# Side-chain variation in a nanobody directed at a Halobacteriales OB-fold protein

A glutamate in a β-strand marks the site considered here, offering its backbone for hydrogen bonding while aromatic rings of the binder lie against it. It belongs to the target, a Zn-ribbon domain-containing OB-fold protein from Halobacteriales. The binder is a 121-residue nanobody.

Target sequence: MNDGHDEFLDALESGDGYYLECTDGHGSLPPRVVCPHCGDRDLTETALPDTGSIDSYTVVHVPTPAFADEAPYVTAVADFGPVRLTGRVLADEESVEIGDEVSASVGGADESRSVVFEPR

Starting nanobody: ELQLVESGGGLVQAGGSLTVSCAASGFTLGRYIMGWSRQAPGKERELVAGIKFRGSTNYADTVKGRFTISRDNAKNTLYLQMNSLKPEDTAMYYCARIKYFYGSSSETDYWGQGTQVTVSG

Here is the predicted structure of the unmutated complex.
């Protein structure tokens, strides 16, 4: 529960969102301990860019009791330059387009916290 | 090439004030956690002030209320304003780029060469 992902979400929620940068400039996300692109173990917390753009998205229609009140919703991959994030878009499905600018924040509570995207 | 160059150190009377600065080149200062560390004669280096990406600050108890860290992103420069200086503040002051800083630990990525601050009683 309280691993590098929780620390990442805490930082994102407080406005200090970050990614891990290796010495060659490759980006990754916690809880990584080595760069997945080149194997570098020298990773530095670096400011996450303020906005990203939607690379892809899908509309989730999930009829399970756990998600019945939230469906349908949009989940997306957003390109923030050095890294890509996956999260729920806080917008109606009809208003989401590839290339839309979004900012990243945290939705949900406690153990169900996750990345969400707010349209700009 | 990453470079941190401190300046502004000197001799100051106890109770006085001094500002040290750090010019960064080779990277954008505002994209990293930055800090000031100091090393007094015979002592280990200690982190005395830090500043995160959006400007939240952190201070060692020994300097809290007396020292203020700040930065000017347009000049790519980090500052430490030191007020109410005491002889025990005498140290070499180092600009630091911090690899990570979160409740469990911190680790410094790169240091400058330092600037000497001497506080005479």
């Amino acid at each position: 529960m309280n691993d590098g992902h929780d620390e990442f979400l805490d930082a994102l929620e407080s406005g200090d969102g970050y990614y891990l940068e290796c010495t060659d400039g490759h980006g990754s996300l916690p809880p990584r301990v080595v760069c997945p692109h080149c194997g570098d173990r020298d990773l530095t917390e670096t400011a996450l860019p303020d906005t990203g753009s939607i690379d892809s998205y899908t509309v989730v229609h999930v009829p399970t009791p756990a998600f019945a009140d939230e469906a349908p919703y949009v989940t997306a991959v957003a390109d923030f330059g050095p890294v890509r994030l996956t999260g729920r878009v806080l917008a109606d499905e009809e208003s989401v387009e590839i290339g839309d600018e979004v900012s990243a924040s945290v939705g949900g509570a406690d153990e169900s916290r996750s990345v969400v995207f707010e349209p700009r | 090439e990453l470079q941190l160059v401190e300046s502004g150190g000197g001799l100051v009377q106890a109770g006085g004030s001094l500002t040290v600065s750090c010019a960064a080149s080779g990277f954008t200062l505002g994209r990293y956690i930055m800090g000031w560390s100091r090393q007094a004669p015979g002592k280990e280096r200690e982190l005395v002030a830090g500043i995160k990406f959006r400007g939240s600050t952190n201070y060692a108890d020994t300097v809290k209320g007396r020292f203020t860290i700040s930065r000017d992103n347009a000049k790519n420069t980090l500052y430490l304003q030191m007020n109410s200086l005491k002889p025990e503040d005498t140290a070499m002051y180092y600009c630091a780029r911090i690899k990570y800083f979160y409740g469990s630990s911190s680790e410094t990525d790169y240091w400058g060469q330092g600037t000497q601050v001497t506080v005479s009683g």

All structures and outcomes are computed predictions, and none comes from an assay. Numbering runs sequentially along each chain, without an antibody scheme.

Initially, all three binding loops meet this acidic surface. Arg31 of CDR1 pairs with target Glu21, Phe53 of CDR2 lies across two target strands, and Lys99 of CDR3 bonds to the backbone of that glutamate, Glu45.

1. The predicted verdict on Lys99→Glu with Asp109→Ser, both in CDR3, is much weaker binding. Lys99 had formed a salt bridge with target Asp42, and Asp109 a hydrogen bond with target Thr44. The variant cannot be placed reliably. Repulsion between Glu99 and Asp42 is plausible, although the mutations are not separated.

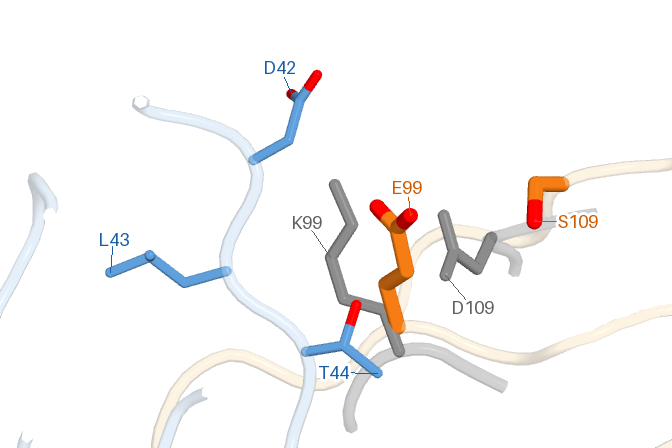
Lys99→Glu and Asp109→Ser beside target Asp42, Leu43 and Thr44, with old side chains gray, new ones orange and target residues blue. Each close-up shows one of several predicted models, with close polar atoms joined by dashes; a bond that most other predictions lack is treated as absent in the text.

2. If Lys52→Asn and Phe53→Met are applied to CDR2, binding is expected to fall sharply. Both original residues rest against target Asp16, and Phe53 also covers target Tyr18 and Glu45 through Ala47. No dependable complex emerges, perhaps because flexible methionine replaces a flat ring poorly.

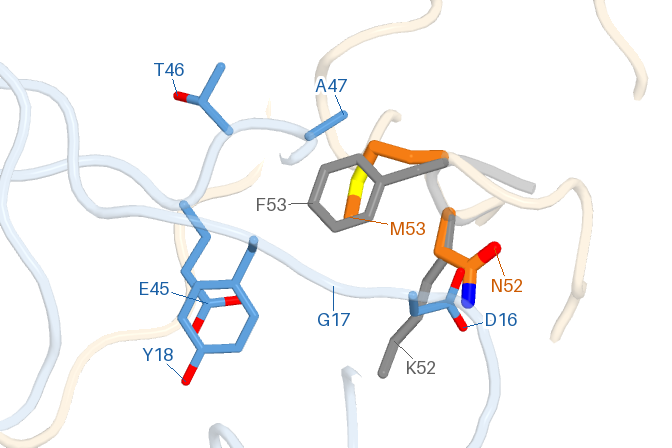
Phe53→Met and Lys52→Asn, overlaid on the earlier pose, near target Asp16, Tyr18 and Glu45.

3. The modelled interaction suffers greatly with Phe53→Tyr, Ser56→Lys and Phe101→Tyr. In CDR2, ring 53 gains a hydroxyl and the serine that bonded to target Asp16 is removed; Phe101 in CDR3 had only grazed target Glu45. With the new arrangement uncertain, no single cause can be assigned.

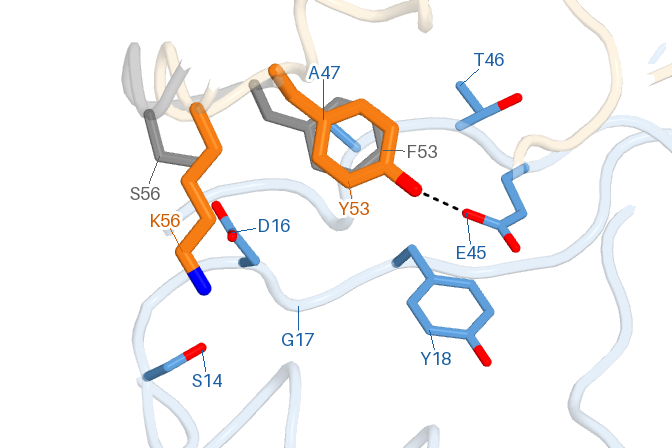
Phe53→Tyr and Ser56→Lys near target Ser14, Asp16 and Tyr18.

4. Applied alone, Phe53→Asn is predicted to be highly detrimental and leaves no credible docking. A small polar amide probably cannot cover the surface that the phenyl ring occupied between target Tyr18 and Thr46.

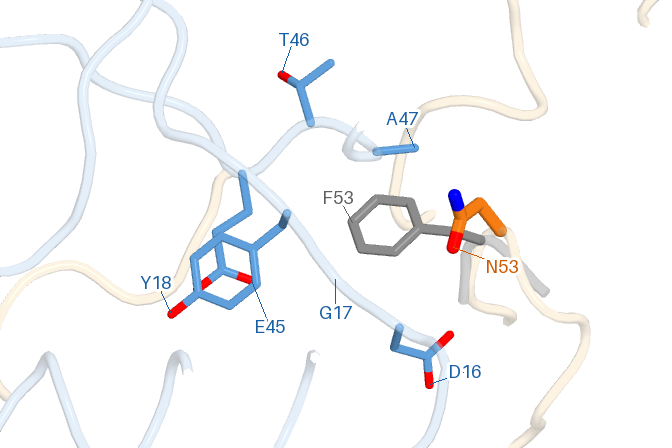
Phe53→Asn, overlaid on the earlier pose, near target Tyr18, Thr46 and Ala47.

5. For Arg54→Asn in CDR2, with Arg97→Ser and Ser104→Arg in CDR3, the computed verdict is improved binding. Arg54 lay against target Gly15; Asn54 keeps the backbone bond to target Asp16 and adds a hydrogen bond to the backbone of target Ser14. A short amide may suit this loop, though its contribution is not isolated. Neither Ser97 nor Arg104 holds a steady contact.

Elsewhere, binder Phe53, Lys99 and Tyr100 gain hydrogen bonds to target Asp16, Thr44 and Leu43, respectively. Binder Tyr32 releases target Glu21 and Thr46, and binder Tyr102 leaves target Glu7. All three mutations are carried forward.

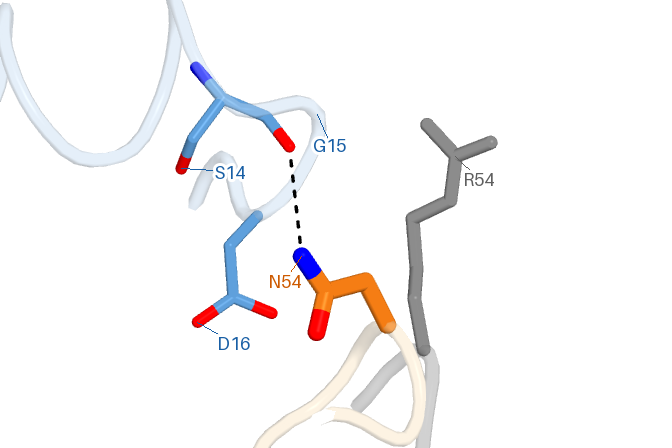
Arg54→Asn beside target Ser14, Gly15 and Asp16.

6. If Ser105→Pro is introduced into CDR3, predicted binding drops steeply and the binder's placement becomes uncertain. Ser105 had no lasting target contact, so contacts do not explain the result. Proline may restrict the loop unfavorably in this particular sequence.

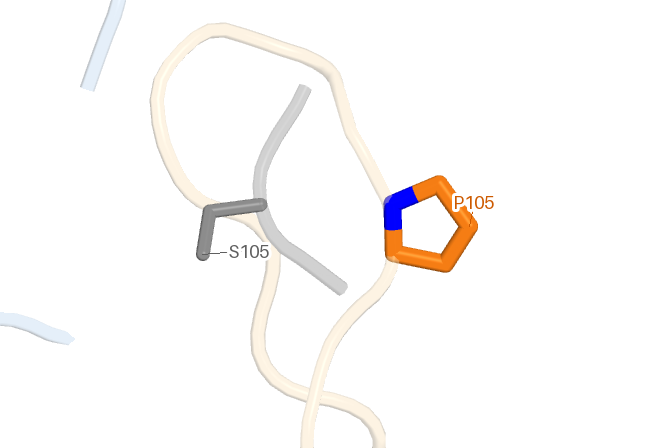
Ser105→Pro, overlaid on the earlier pose, with no target residue close enough to draw.

7. The predicted interaction benefits from Tyr32→Asn in CDR1. Tyrosine leaned on target Thr44, whereas asparagine only brushes Thr44 and Glu45. No new bond accounts for the gain, but the ring appears dispensable here. Asn32 is retained.

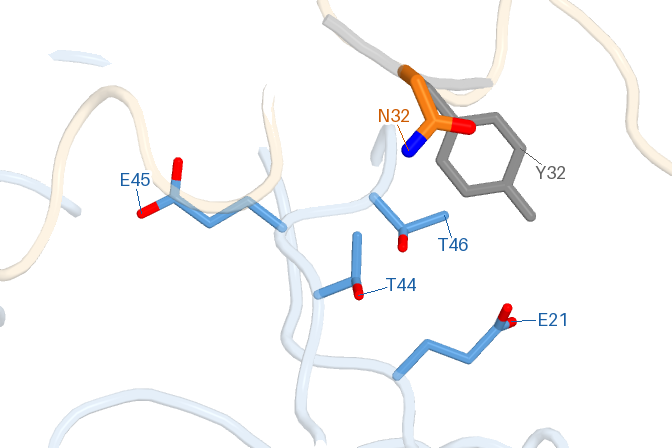
Tyr32→Asn near target Glu21, Thr44, Glu45 and Thr46.

8. Applied together, Ser97→Arg and Ser105→Pro are predicted to be beneficial. The restored Arg97 just reaches target Thr44, Pro105 makes no stable contact, and binder Lys99 loses its hydrogen bond to Thr44, none of which explains the gain. Since the same proline was harmful in variant 6, its effect seems to depend on Arg97, Asn32 or both. This becomes the best design so far.

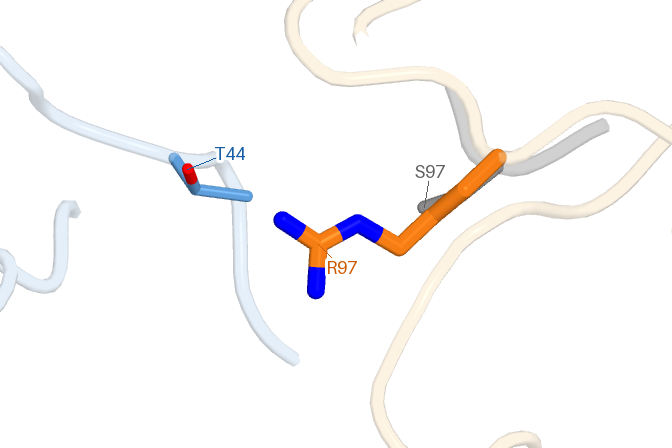
Ser97→Arg beside target Thr44.

9. The modelled verdict on Asn32→His, Tyr100→Asn and Tyr102→Ile is much poorer binding. In the best design so far, Tyr100 bonds to the backbone of target Leu43, while Tyr102 lies against target Ala11, Asp16 and Tyr18 and bonds to Asp16. Asn100 loses the Leu43 bond and most packing, Ile102 loses Asp16, and His32 remains peripheral. Binder Lys52 and Asn54 gain polar contacts with Asp16, though Asn54 releases its bond to target Gly15. The lost tyrosine contacts probably outweigh the gains.

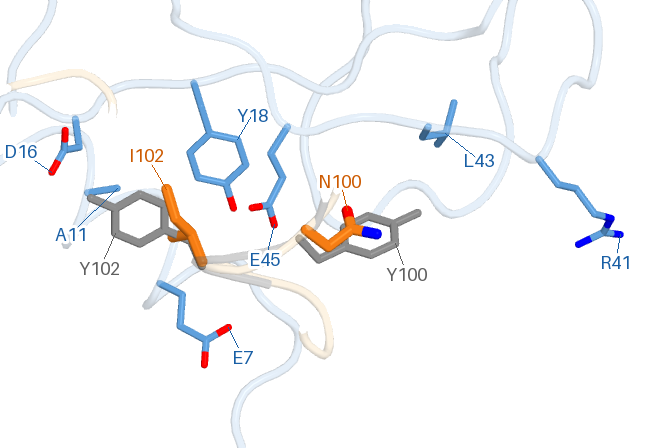
Tyr102→Ile and Tyr100→Asn near target Ala11, Asp16, Tyr18 and Leu43.

10. If Phe101→Leu is made in CDR3, binding is expected to go down. Both residues make a backbone hydrogen bond to target Glu45, leaving the decline unexplained by contacts. The ring may help to shape the loop.

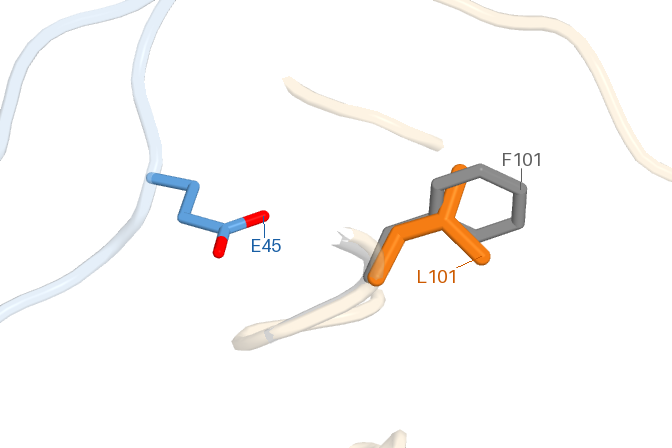
Phe101→Leu beside target Glu45.

11. The computed interaction suffers severely with Lys99→Thr, Tyr100→Lys and Tyr102→Met, and no reliable arrangement is found. CDR3 gives up its charged partner for target Asp42 and both rings that bonded to target Leu43 and Asp16. Any of these losses could contribute.

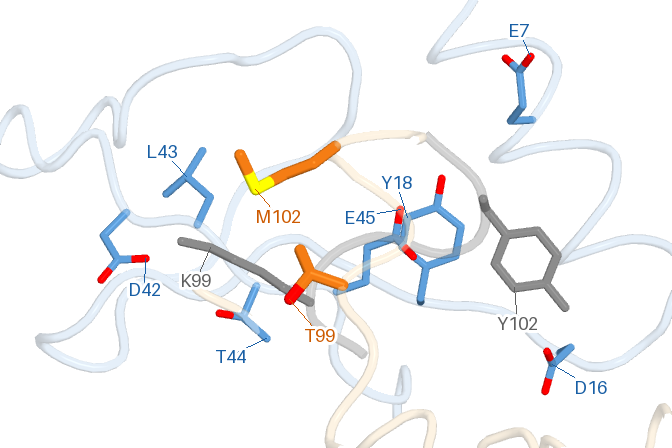
Tyr102→Met and Lys99→Thr, overlaid on the earlier pose, near target Asp16, Tyr18 and Asp42.

12. Applied alone, Tyr102→Val is predicted to be strongly detrimental, leaving the complex poorly defined. Valine presumably lacks the reach to span target Ala11 and Tyr18, and, like isoleucine and methionine, it has no hydroxyl to offer target Asp16.

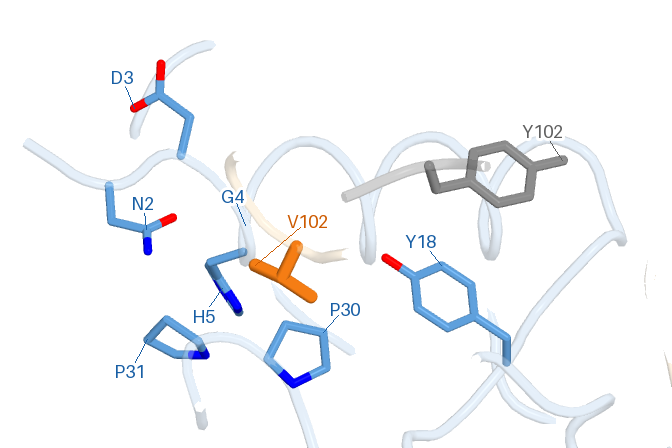
Tyr102→Val, overlaid on the earlier pose, with target His5, Tyr18 and Pro30.

13. For Asn32→Tyr with Asn54→Gly, the predicted verdict is weaker binding. Tyr32 again meets target Thr44, reversing the favorable mutation of variant 7. Gly54 keeps the backbone bond to target Asp16 but loses those to target Ser14 and Gly15, and binder Phe53 loses its bond to Asp16. Both mutations may carry a cost.

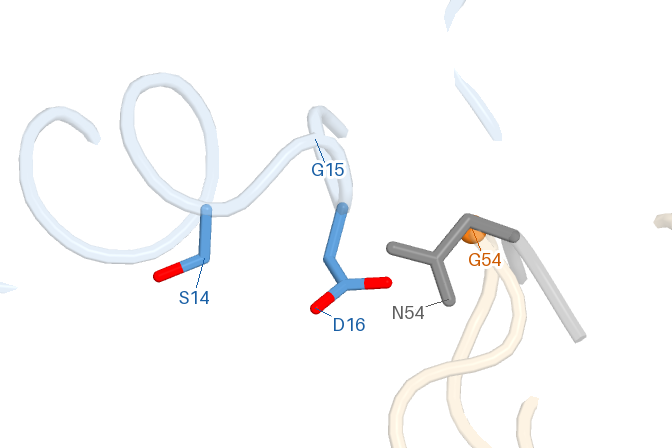
Asn54→Gly beside target Ser14, Gly15 and Asp16.

14. If Phe53→Tyr and Tyr102→Trp are combined, modelled binding falls heavily, with no trustworthy placement. Both original rings contact target Asp16 and Tyr18, so enlarging them may crowd a shared surface.

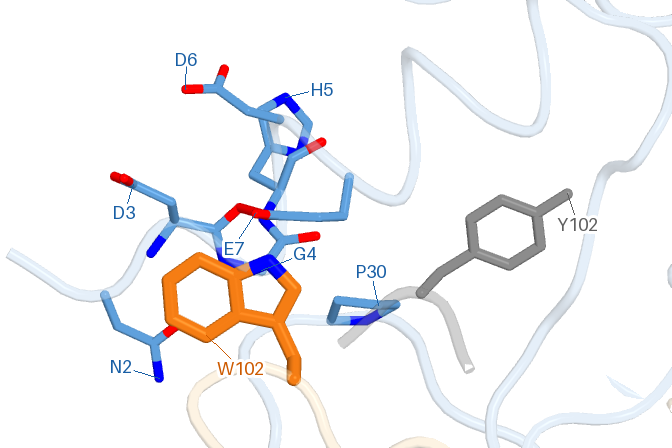
Tyr102→Trp, overlaid on the earlier pose, with target His5, Glu7 and Pro30.

15. The predicted interaction suffers greatly with Arg31→Lys, Phe101→Thr and Tyr102→Arg, and the geometry is unresolved. Lysine preserves charge but may not bridge target Tyr19 and Glu21 as Arg31 did. CDR3 also loses two rings whose individual replacement was already unfavorable.

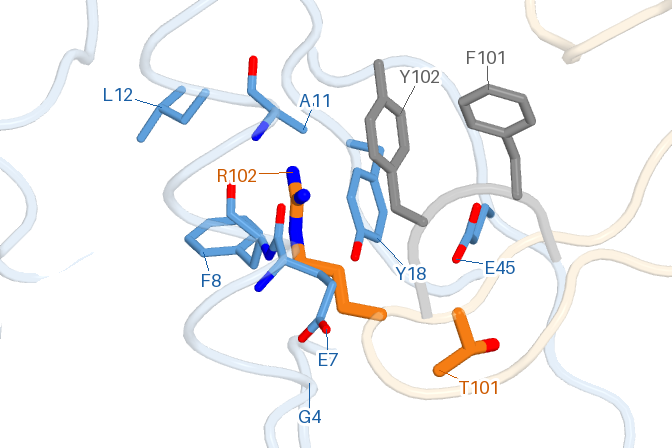
Tyr102→Arg and Phe101→Thr, overlaid on the earlier pose, near target Ala11, Tyr18 and Glu45.

16. Applied jointly, Phe53→Tyr and Lys99→Gln are predicted to be very detrimental, yielding no convincing complex. Neutral glutamine cannot reproduce the salt bridge to target Asp42, and the added hydroxyl may fit poorly where Phe53 met target Tyr18 and Ala47.

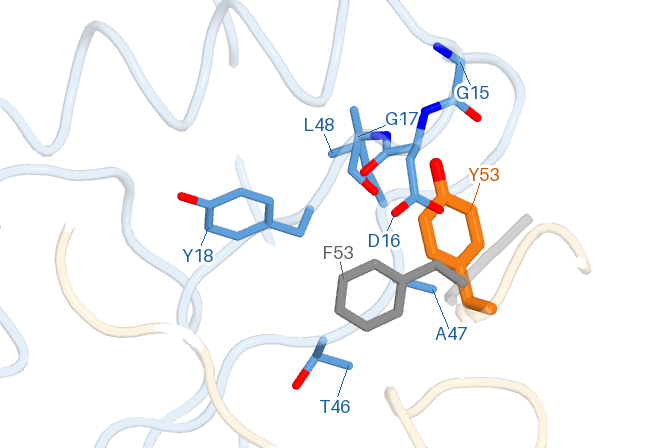
Phe53→Tyr, overlaid on the earlier pose, near target Asp16, Tyr18 and Ala47.

17. The computed verdict on Phe53→Tyr, Phe101→Trp and Tyr102→Arg is far weaker binding, without a settled orientation. The original residues all engaged target Glu45. Added positive charge apparently does not compensate for disturbing them, even on an acidic surface.

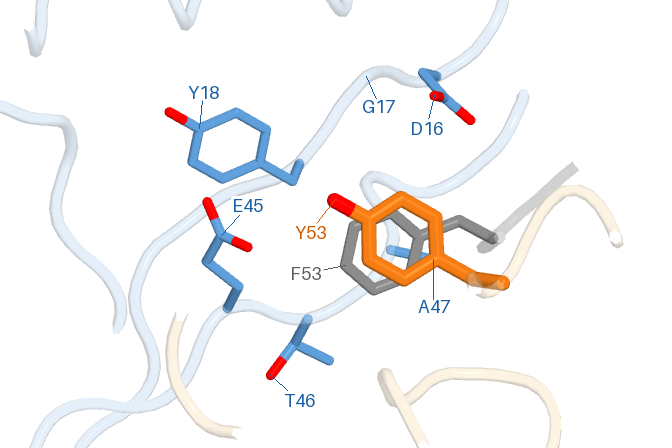
Phe53→Tyr near target Asp16, Tyr18 and Glu45.

The best design overall is variant 8, which differs from the start by Tyr32→Asn, Arg54→Asn, Ser104→Arg and Ser105→Pro. Its predicted binding is far better than that of the starting nanobody, and its interface is modelled with moderate confidence.

Final nanobody: ELQLVESGGGLVQAGGSLTVSCAASGFTLGRNIMGWSRQAPGKERELVAGIKFNGSTNYADTVKGRFTISRDNAKNTLYLQMNSLKPEDTAMYYCARIKYFYGRPSETDYWGQGTQVTVSG

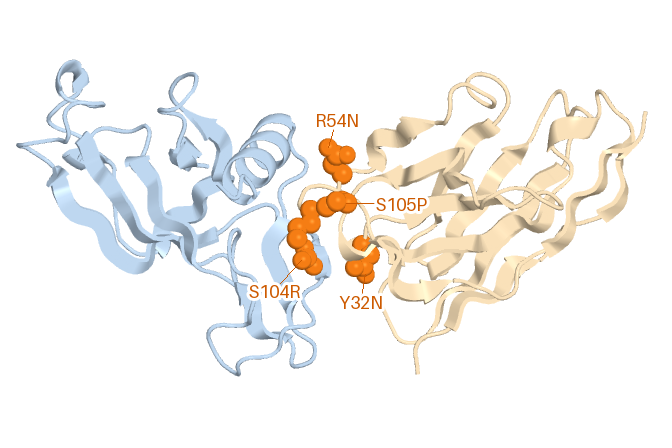
The final complex, with the target pale blue, the binder pale orange and side chains that differ from the start as orange spheres.

For this target, the predictions favor phenylalanine at binder position 53 and tyrosine at 102, both against target Asp16 and Tyr18. Single mutations support these choices, as well as phenylalanine over leucine at 101 and asparagine over tyrosine at 32. Contacts and combined mutations suggest keeping Arg31 for target Glu21, Lys99 for target Asp42, Tyr100 for target Leu43, and a small amide at 54 for the target's Ser14–Asp16 loop. CDR3 also holds target Glu45 through backbone hydrogen bonds from positions 99 and 101 to 103.

The predictions disfavor non-aromatic replacements at 53 and 102, and every tested combination that enlarges those rings or removes the positive charge at 99. They favor Pro105 only in the background containing Arg97 and Asn32, so even a residue outside the interface should be judged with the rest of the binder.